An aspartate in a loop, within reach of a binder's backbone and side chains alike, marks this site on a DUF2442 domain-containing protein from Methylococcales. Every structure and outcome here is computed, and none comes from an assay.

The target: MRTATTTETHQALGIIPSAPWRVLNIKIEPCHRLQVTFMDGSTGWVDLSQWLRSGRIDGSIFEALREEDFFRLAAVELGVITWPNGADLSPDAMYDALQQSAEWKPS

The starting minibinder: QSLADDIRDLLRRNPRPSASQIVAIVQKHGLPTDREGAEAVAEAFRRAGDVEVARAVLEHFLDNPPESFSRKGPAGDRRFLRRFVKEALRRLQ

A model of the two together, with the target as the first chain:
Amino acid sequence: MRTATTTETHQALGIIPSAPWRVLNIKIEPCHRLQVTFMDGSTGWVDLSQWLRSGRIDGSIFEALREEDFFRLAAVELGVITWPNGADLSPDAMYDALQQSAEWKPS
Amino acid sequence: QSLADDIRDLLRRNPRPSASQIVAIVQKHGLPTDREGAEAVAEAFRRAGDVEVARAVLEHFLDNPPESFSRKGPAGDRRFLRRFVKEALRRLQ
Repeated sequence: MRTATTTETHQALGIIPSAPWRVLNIKIEPCHRLQVTFMDGSTGWVDLSQWLRSGRIDGSIFEALREEDFFRLAAVELGVITWPNGADLSPDAMYDALQQSAEWKPS
Repeated sequence: QSLADDIRDLLRRNPRPSASQIVAIVQKHGLPTDREGAEAVAEAFRRAGDVEVARAVLEHFLDNPPESFSRKGPAGDRRFLRRFVKEALRRLQ
């Protein structure tokens, strides 16, 4: 039996049950690449090699991602791709990019 | 008076409020935009026996962060927000 009270409360509060840009799962690929599946079923590829080589992230929490062995430790937490040091990717920026192209290669 | 203040006043008067009492306060203020409000509303729904609504409030808060959590570029900025929500979700159990 569905509980109508929970559904009615969500509607009264204006809660969106889940955001489409939440990450469902990932597949780690060599050379700083990720295959990403979102909660809405859409998929795409993310190539962080260019961004990670840039000087833009020097001194930041993202420096550690340059090391392949550390990069491979990526996981999904609460719909967000994250690493053990707390670094994470913007899920909405990634989703928006992958709605426009099968691959996102930020610089 | 803030959303968190109104919720706390409700909980002080009624430790096990009804869902409709909580909804009335949230409808007056809008959904929480800060951690204090998110915690207060989630706790109120937990006490009302609506753990799933409490969870939804916290997840919505994470999904709709303040504008300062820019959507530009690949760098995320949800580390501390995720930690907060994760701990708040744990407290619902």

That aspartate is the target's Asp88. Each trial changes binder residues in the working design, initially the starting sequence; the residues they touch are the target's.

With asparagine in place of His60, which rests against target Ile15, which way does binding move? Upward, by prediction, and the change is kept. Asparagine still touches Ile15, while binder Asp63 and Arg79 gain hydrogen bonds to target Trp21 and Asn85. The smaller side chain may let the binder settle better.

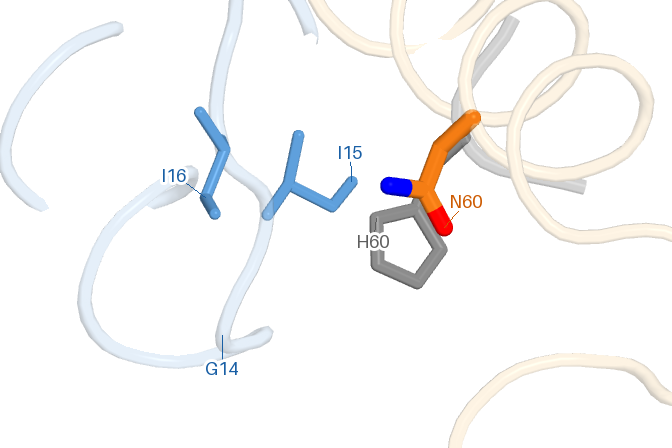
Asparagine in place of His60 near target Ile15, with the old side chain gray, the new orange and target residues blue. Throughout, dashed lines are the polar contacts of just the one model drawn; the text goes by what most predictions agree on, which may be fewer bonds.

What is the effect of valine in place of Arg82, which forms salt bridges with target Glu77 and Asp88 and hydrogen bonds with Thr82 and Gly86? Strongly negative for predicted affinity. Valine touches only Val80, presumably lacking the reach and charge this acidic patch needs.

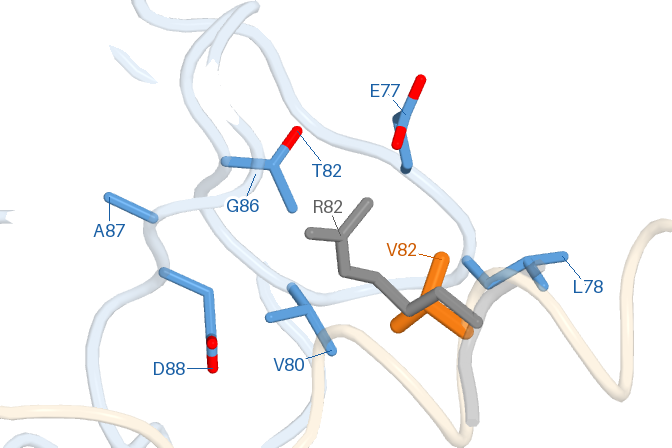
Valine in place of Arg82, near target Glu77, Val80 and Asp88.

Is affinity gained or lost with isoleucine in place of Leu31, leucine for Pro74, tyrosine for Asp77 and serine for Arg82? Leu31 touches target Ile15, Pro74 lies against Trp51 and Trp104, and the other two bond to Asp88. Predicted affinity falls steeply, and no reliable pose emerges. Losing Arg82 may suffice, though the changes cannot be separated.

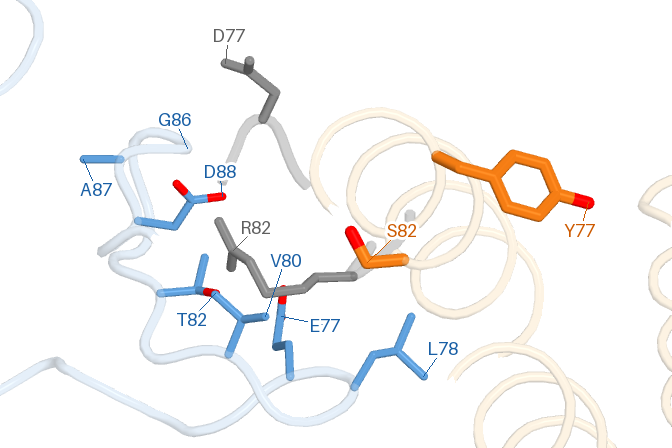
Serine in place of Arg82 and tyrosine for Asp77, near target Glu77 and Asp88.

How does recognition respond to histidine in place of Ala19, tyrosine for Arg71, phenylalanine for Gly73 and isoleucine for Ala75? Ala19 and Gly73 graze the target, Arg71 pairs with Asp92 and Asp96, and Ala75 nestles against Trp51 and Phe62. Modelled recognition suffers badly, leaving the placement uncertain. Crowding in the binder's loop and lost charge are plausible causes.

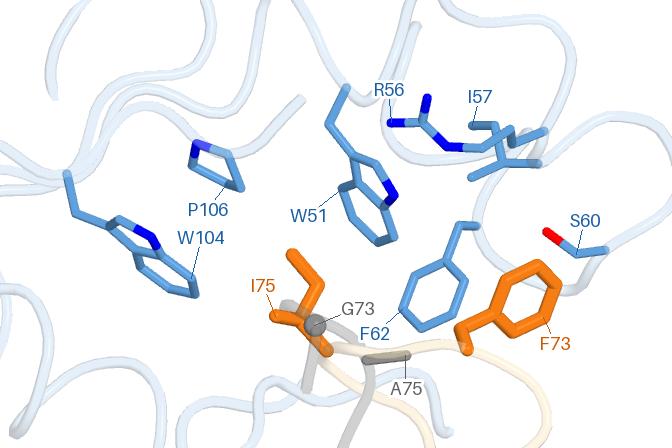
Isoleucine in place of Ala75 and phenylalanine for Gly73, near target Trp51, Phe62 and Trp104.

Does methionine in place of Ala19, with serine for Arg78 and aspartate for Arg79, weaken the binder? Ala19 brushes target Thr9, both arginines bond to Asp88 through their backbones, and Arg78 also pairs with Asp92. Yes, predicted binding is weaker. Methionine meets Thr9 and serine adds a hydrogen bond to Asp88, but the salt bridge and Arg79's bond to Asn85 disappear. Removing positive charge probably suits this acidic surface poorly.

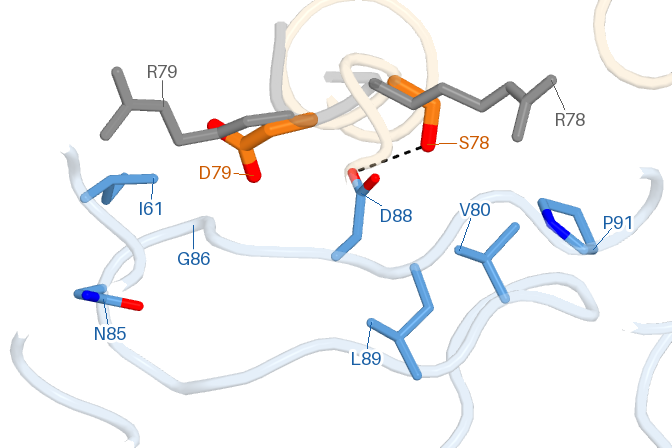
Serine in place of Arg78 and aspartate for Arg79, near target Asn85, Gly86 and Asp88.

Is phenylalanine in place of Leu31, with threonine for Val51, methionine for Glu59 and aspartate for Ser70, an upgrade? Leu31 touches target Ile15, Glu59 pairs with Arg22, Ser70 skims Ser90, and Val51 has no regular partner. Yes, a predicted upgrade, and all four join the working design. Phenylalanine stays on Ile15, methionine lies against Arg22 and Leu78, and the others make no lasting contact. Added nonpolar packing may outweigh the lost salt bridge.

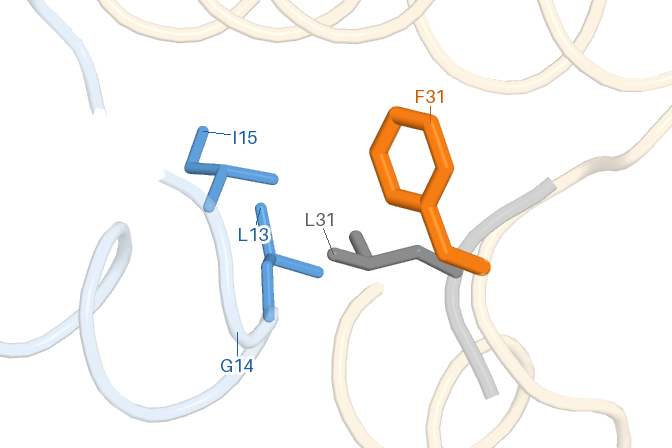
Phenylalanine in place of Leu31, near target Leu13 and Ile15.

Where does binding go with alanine in place of Val23, proline for Glu67 and aspartate for Ser68? Only Val23 has a steady partner, target Leu13. Predicted binding rises, and all three are kept. Alanine merely grazes Ala12 and Leu13, and the loop residues still have no partners, so contacts do not explain the gain.

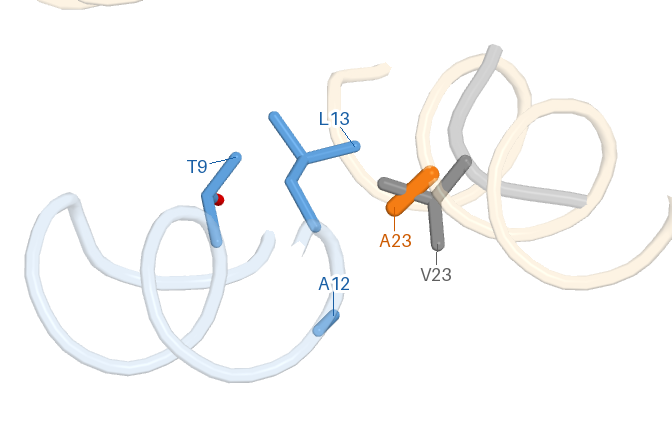
Alanine in place of Val23, near target Thr9, Ala12 and Leu13.

What follows from asparagine in place of Gln27, serine for Phe45 and aspartate for Leu89? Phe45 covers target Thr9 and Leu13, while the others lightly touch Ala12 and Leu78, respectively. The predicted effect is sharply negative, with no dependable pose. Stripping out nonpolar side chains could undermine both the interface and the binder's fold.

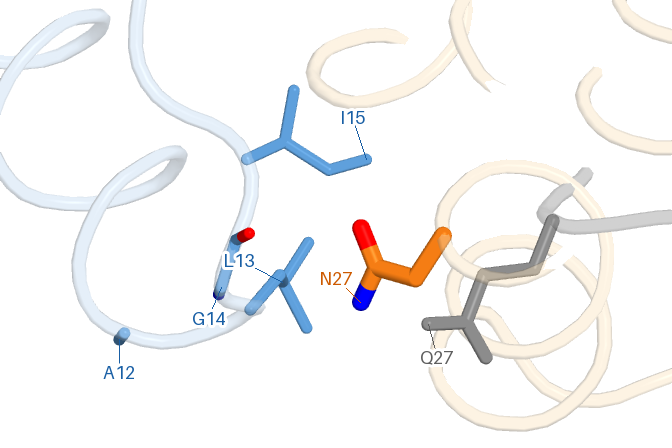
Asparagine in place of Gln27, near target Ala12 and Leu13.

Does affinity rise or fall with aspartate in place of Pro74, which fits against target Trp51, Trp104 and Pro106 and shares a backbone hydrogen bond with Ser90? It falls heavily in the prediction. The pose shifts and aspartate finds no stable partner, suggesting that this aromatic patch wants a nonpolar ring rather than a charge.

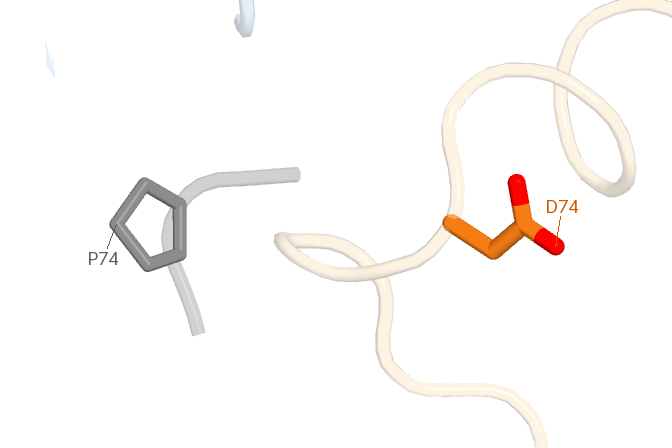
Aspartate in place of Pro74, with the old binder overlaid on the new pose and no target residue near enough to draw.

How well is the target recognised with tryptophan in place of Ala56, histidine for Arg71, lysine for Arg78 and methionine for Arg79? Ala56 touches target His10, Arg71 and Arg78 pair with Asp92, and Arg79 bonds to Asn85 and Asp88. Far less well, by prediction, and the binder cannot be placed with confidence. Tryptophan's bulk or the missing arginines could be responsible.

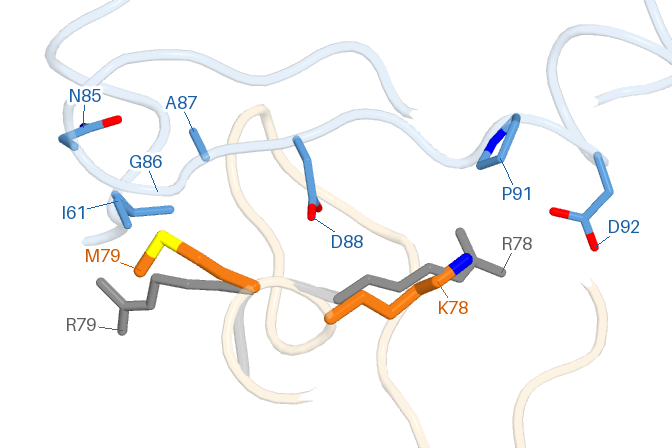
Methionine in place of Arg79 and lysine for Arg78, overlaid on the earlier pose near target Asn85, Asp88 and Asp92.

Is the binder weaker with glutamate in place of Ser20, phenylalanine for Gln27 and isoleucine for Val53? Ser20 has no regular partner, and the others only skim the target helix spanning Thr6 to Leu13. Yes, it is expected to be much weaker. Isoleucine meets Thr9, the other two make no steady contact, and binder Arg82 loses its hydrogen bond to target Thr82. These small differences hardly explain the drop.

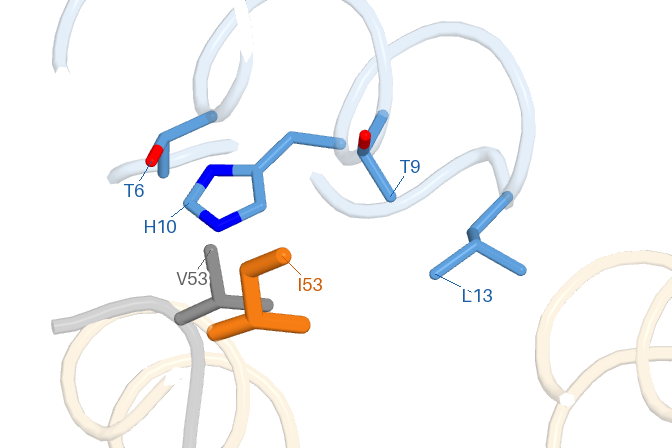
Isoleucine in place of Val53, near target Thr6, Thr9, His10 and Leu13.

Is glutamine in place of Arg78, which pairs with target Asp92 and bonds to Asp88 through its backbone, an upgrade? No, it is a large predicted downgrade. Glutamine only brushes Asp88, and bonds to target Trp21 and Asn85 vanish too. As with serine earlier, the salt bridge is gone, suggesting that positive charge matters here.

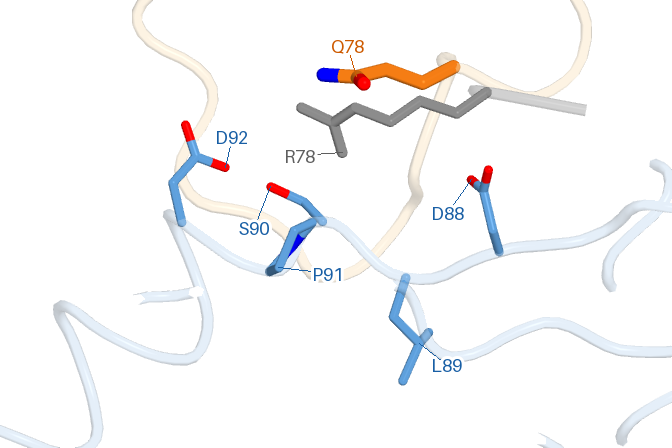
Glutamine in place of Arg78, near target Asp88 and Asp92.

Which way does binding move with threonine in place of Val53, leucine for Asn60 and valine for Ala75? Val53 grazes the target helix, Asn60 touches Ile15, and Ala75 meets Trp51 and Phe62. Far downward, the prediction says. Threonine meets Thr9 and His10, leucine keeps Ile15, and valine adds Leu89 and Ser90, but binder Gly76 and Asp77 lose their backbone bonds to Asp88. Valine may be prying the loop out of position.

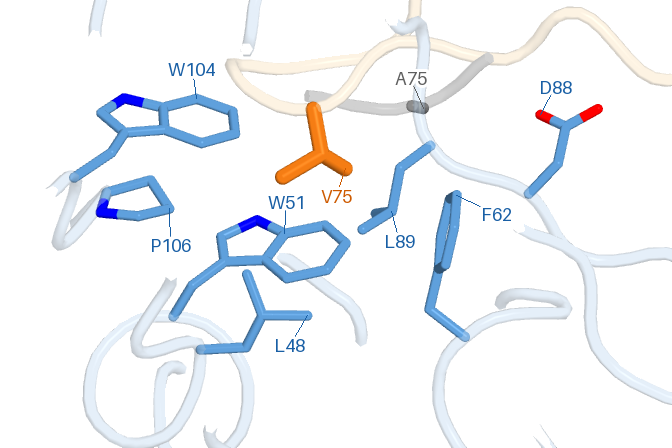
Valine in place of Ala75, near target Trp51, Phe62 and Leu89.

What is the effect of phenylalanine in place of Leu62, arginine for Lys72 and glutamate for Lys86? Leu62 rests on target Leu78, Lys72 skims Ala93, and Lys86 pairs with Glu77. Strongly negative, as modelled. Phenylalanine also reaches Val80 and arginine still skims Ala93, but glutamate sits near target Glu77, probably turning attraction into repulsion.

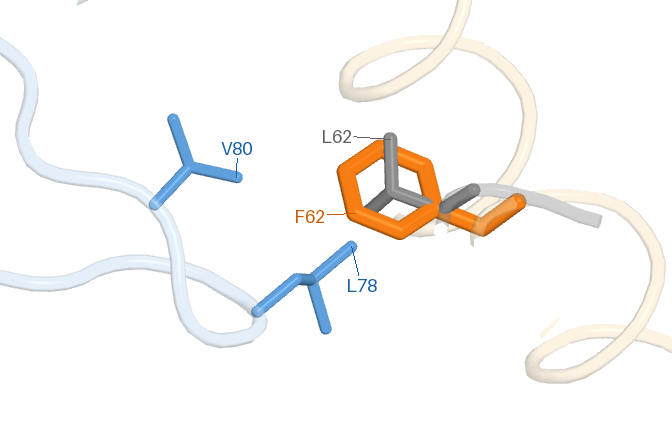
Phenylalanine in place of Leu62, near target Leu78 and Val80.

Is affinity gained or lost with leucine in place of Phe31, threonine for Val53 and tyrosine for Arg71? Phe31 touches target Ile15, Val53 grazes the helix, and Arg71 pairs with Asp92. Much predicted affinity is lost. Leucine keeps Ile15 and threonine hydrogen-bonds to His10, but tyrosine only brushes Ser90 and Ala93. The missing salt bridge is a likely contributor.

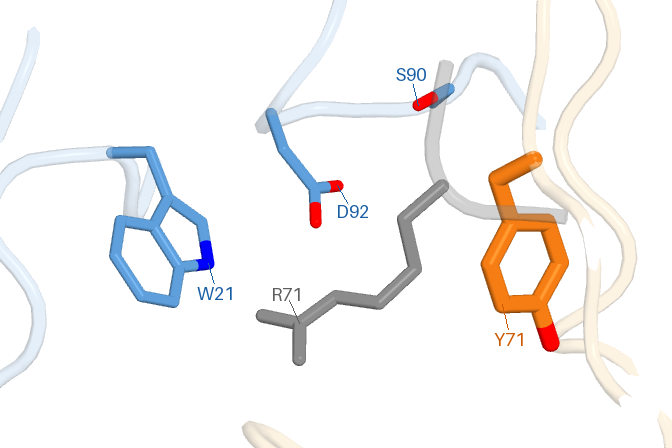
Tyrosine in place of Arg71, near target Ser90 and Asp92.

How does recognition fare with proline in place of Asp63, which touches target Ala19, bonds to Trp21 through its backbone and pairs with Arg22? It suffers greatly in the prediction, and no trustworthy pose is found. Proline removes the charge and may distort the binder's helix.

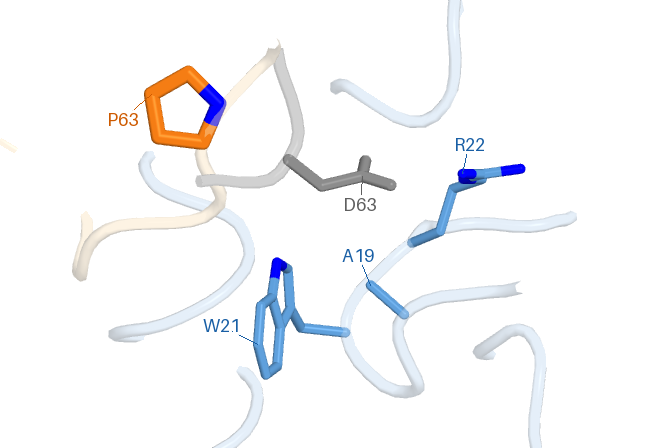
Proline in place of Asp63, overlaid on the earlier pose near target Ala19, Trp21 and Arg22.

The best design overall carries Ala23, Phe31, Thr51, Met59, Asn60, Pro67, Asp68 and Asp70. Its predicted binding is far better than the starting design's, with a confidently modelled interface.

Its sequence: QSLADDIRDLLRRNPRPSASQIAAIVQKHGFPTDREGAEAVAEAFRRAGDTEVARAVLMNFLDNPPPDFDRKGPAGDRRFLRRFVKEALRRLQ

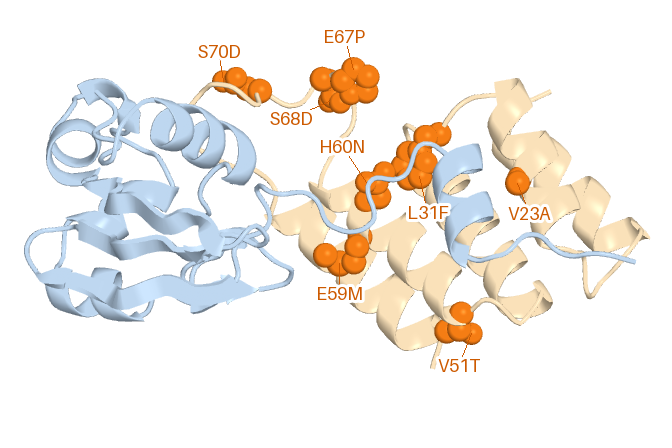
The final complex, with the target pale blue, the binder pale orange and changed side chains as orange spheres.

What does this target want from a binder? The predictions favor positive charge facing its acidic patch: binder Arg82 at Glu77 and Asp88, Arg78 at Asp92, and, on evidence from combined changes only, Arg71 at Asp92 and Lys86 at Glu77. They favor a binder loop with Pro74 and a small residue such as Ala75 against the target's aromatic rings, and the backbone of positions 76 to 79 bonded to Asp88.

Elsewhere they favor binder Asp63 beside target Arg22 and Asn60 beside Ile15, and the best design covers target Leu13, Ile15 and Leu78 with nonpolar side chains such as Phe45, Phe31, Met59 and Leu62. They argue against neutralising the arginines, placing acids by target Glu77 or the tryptophans, crowding the loop, or putting proline at binder position 63.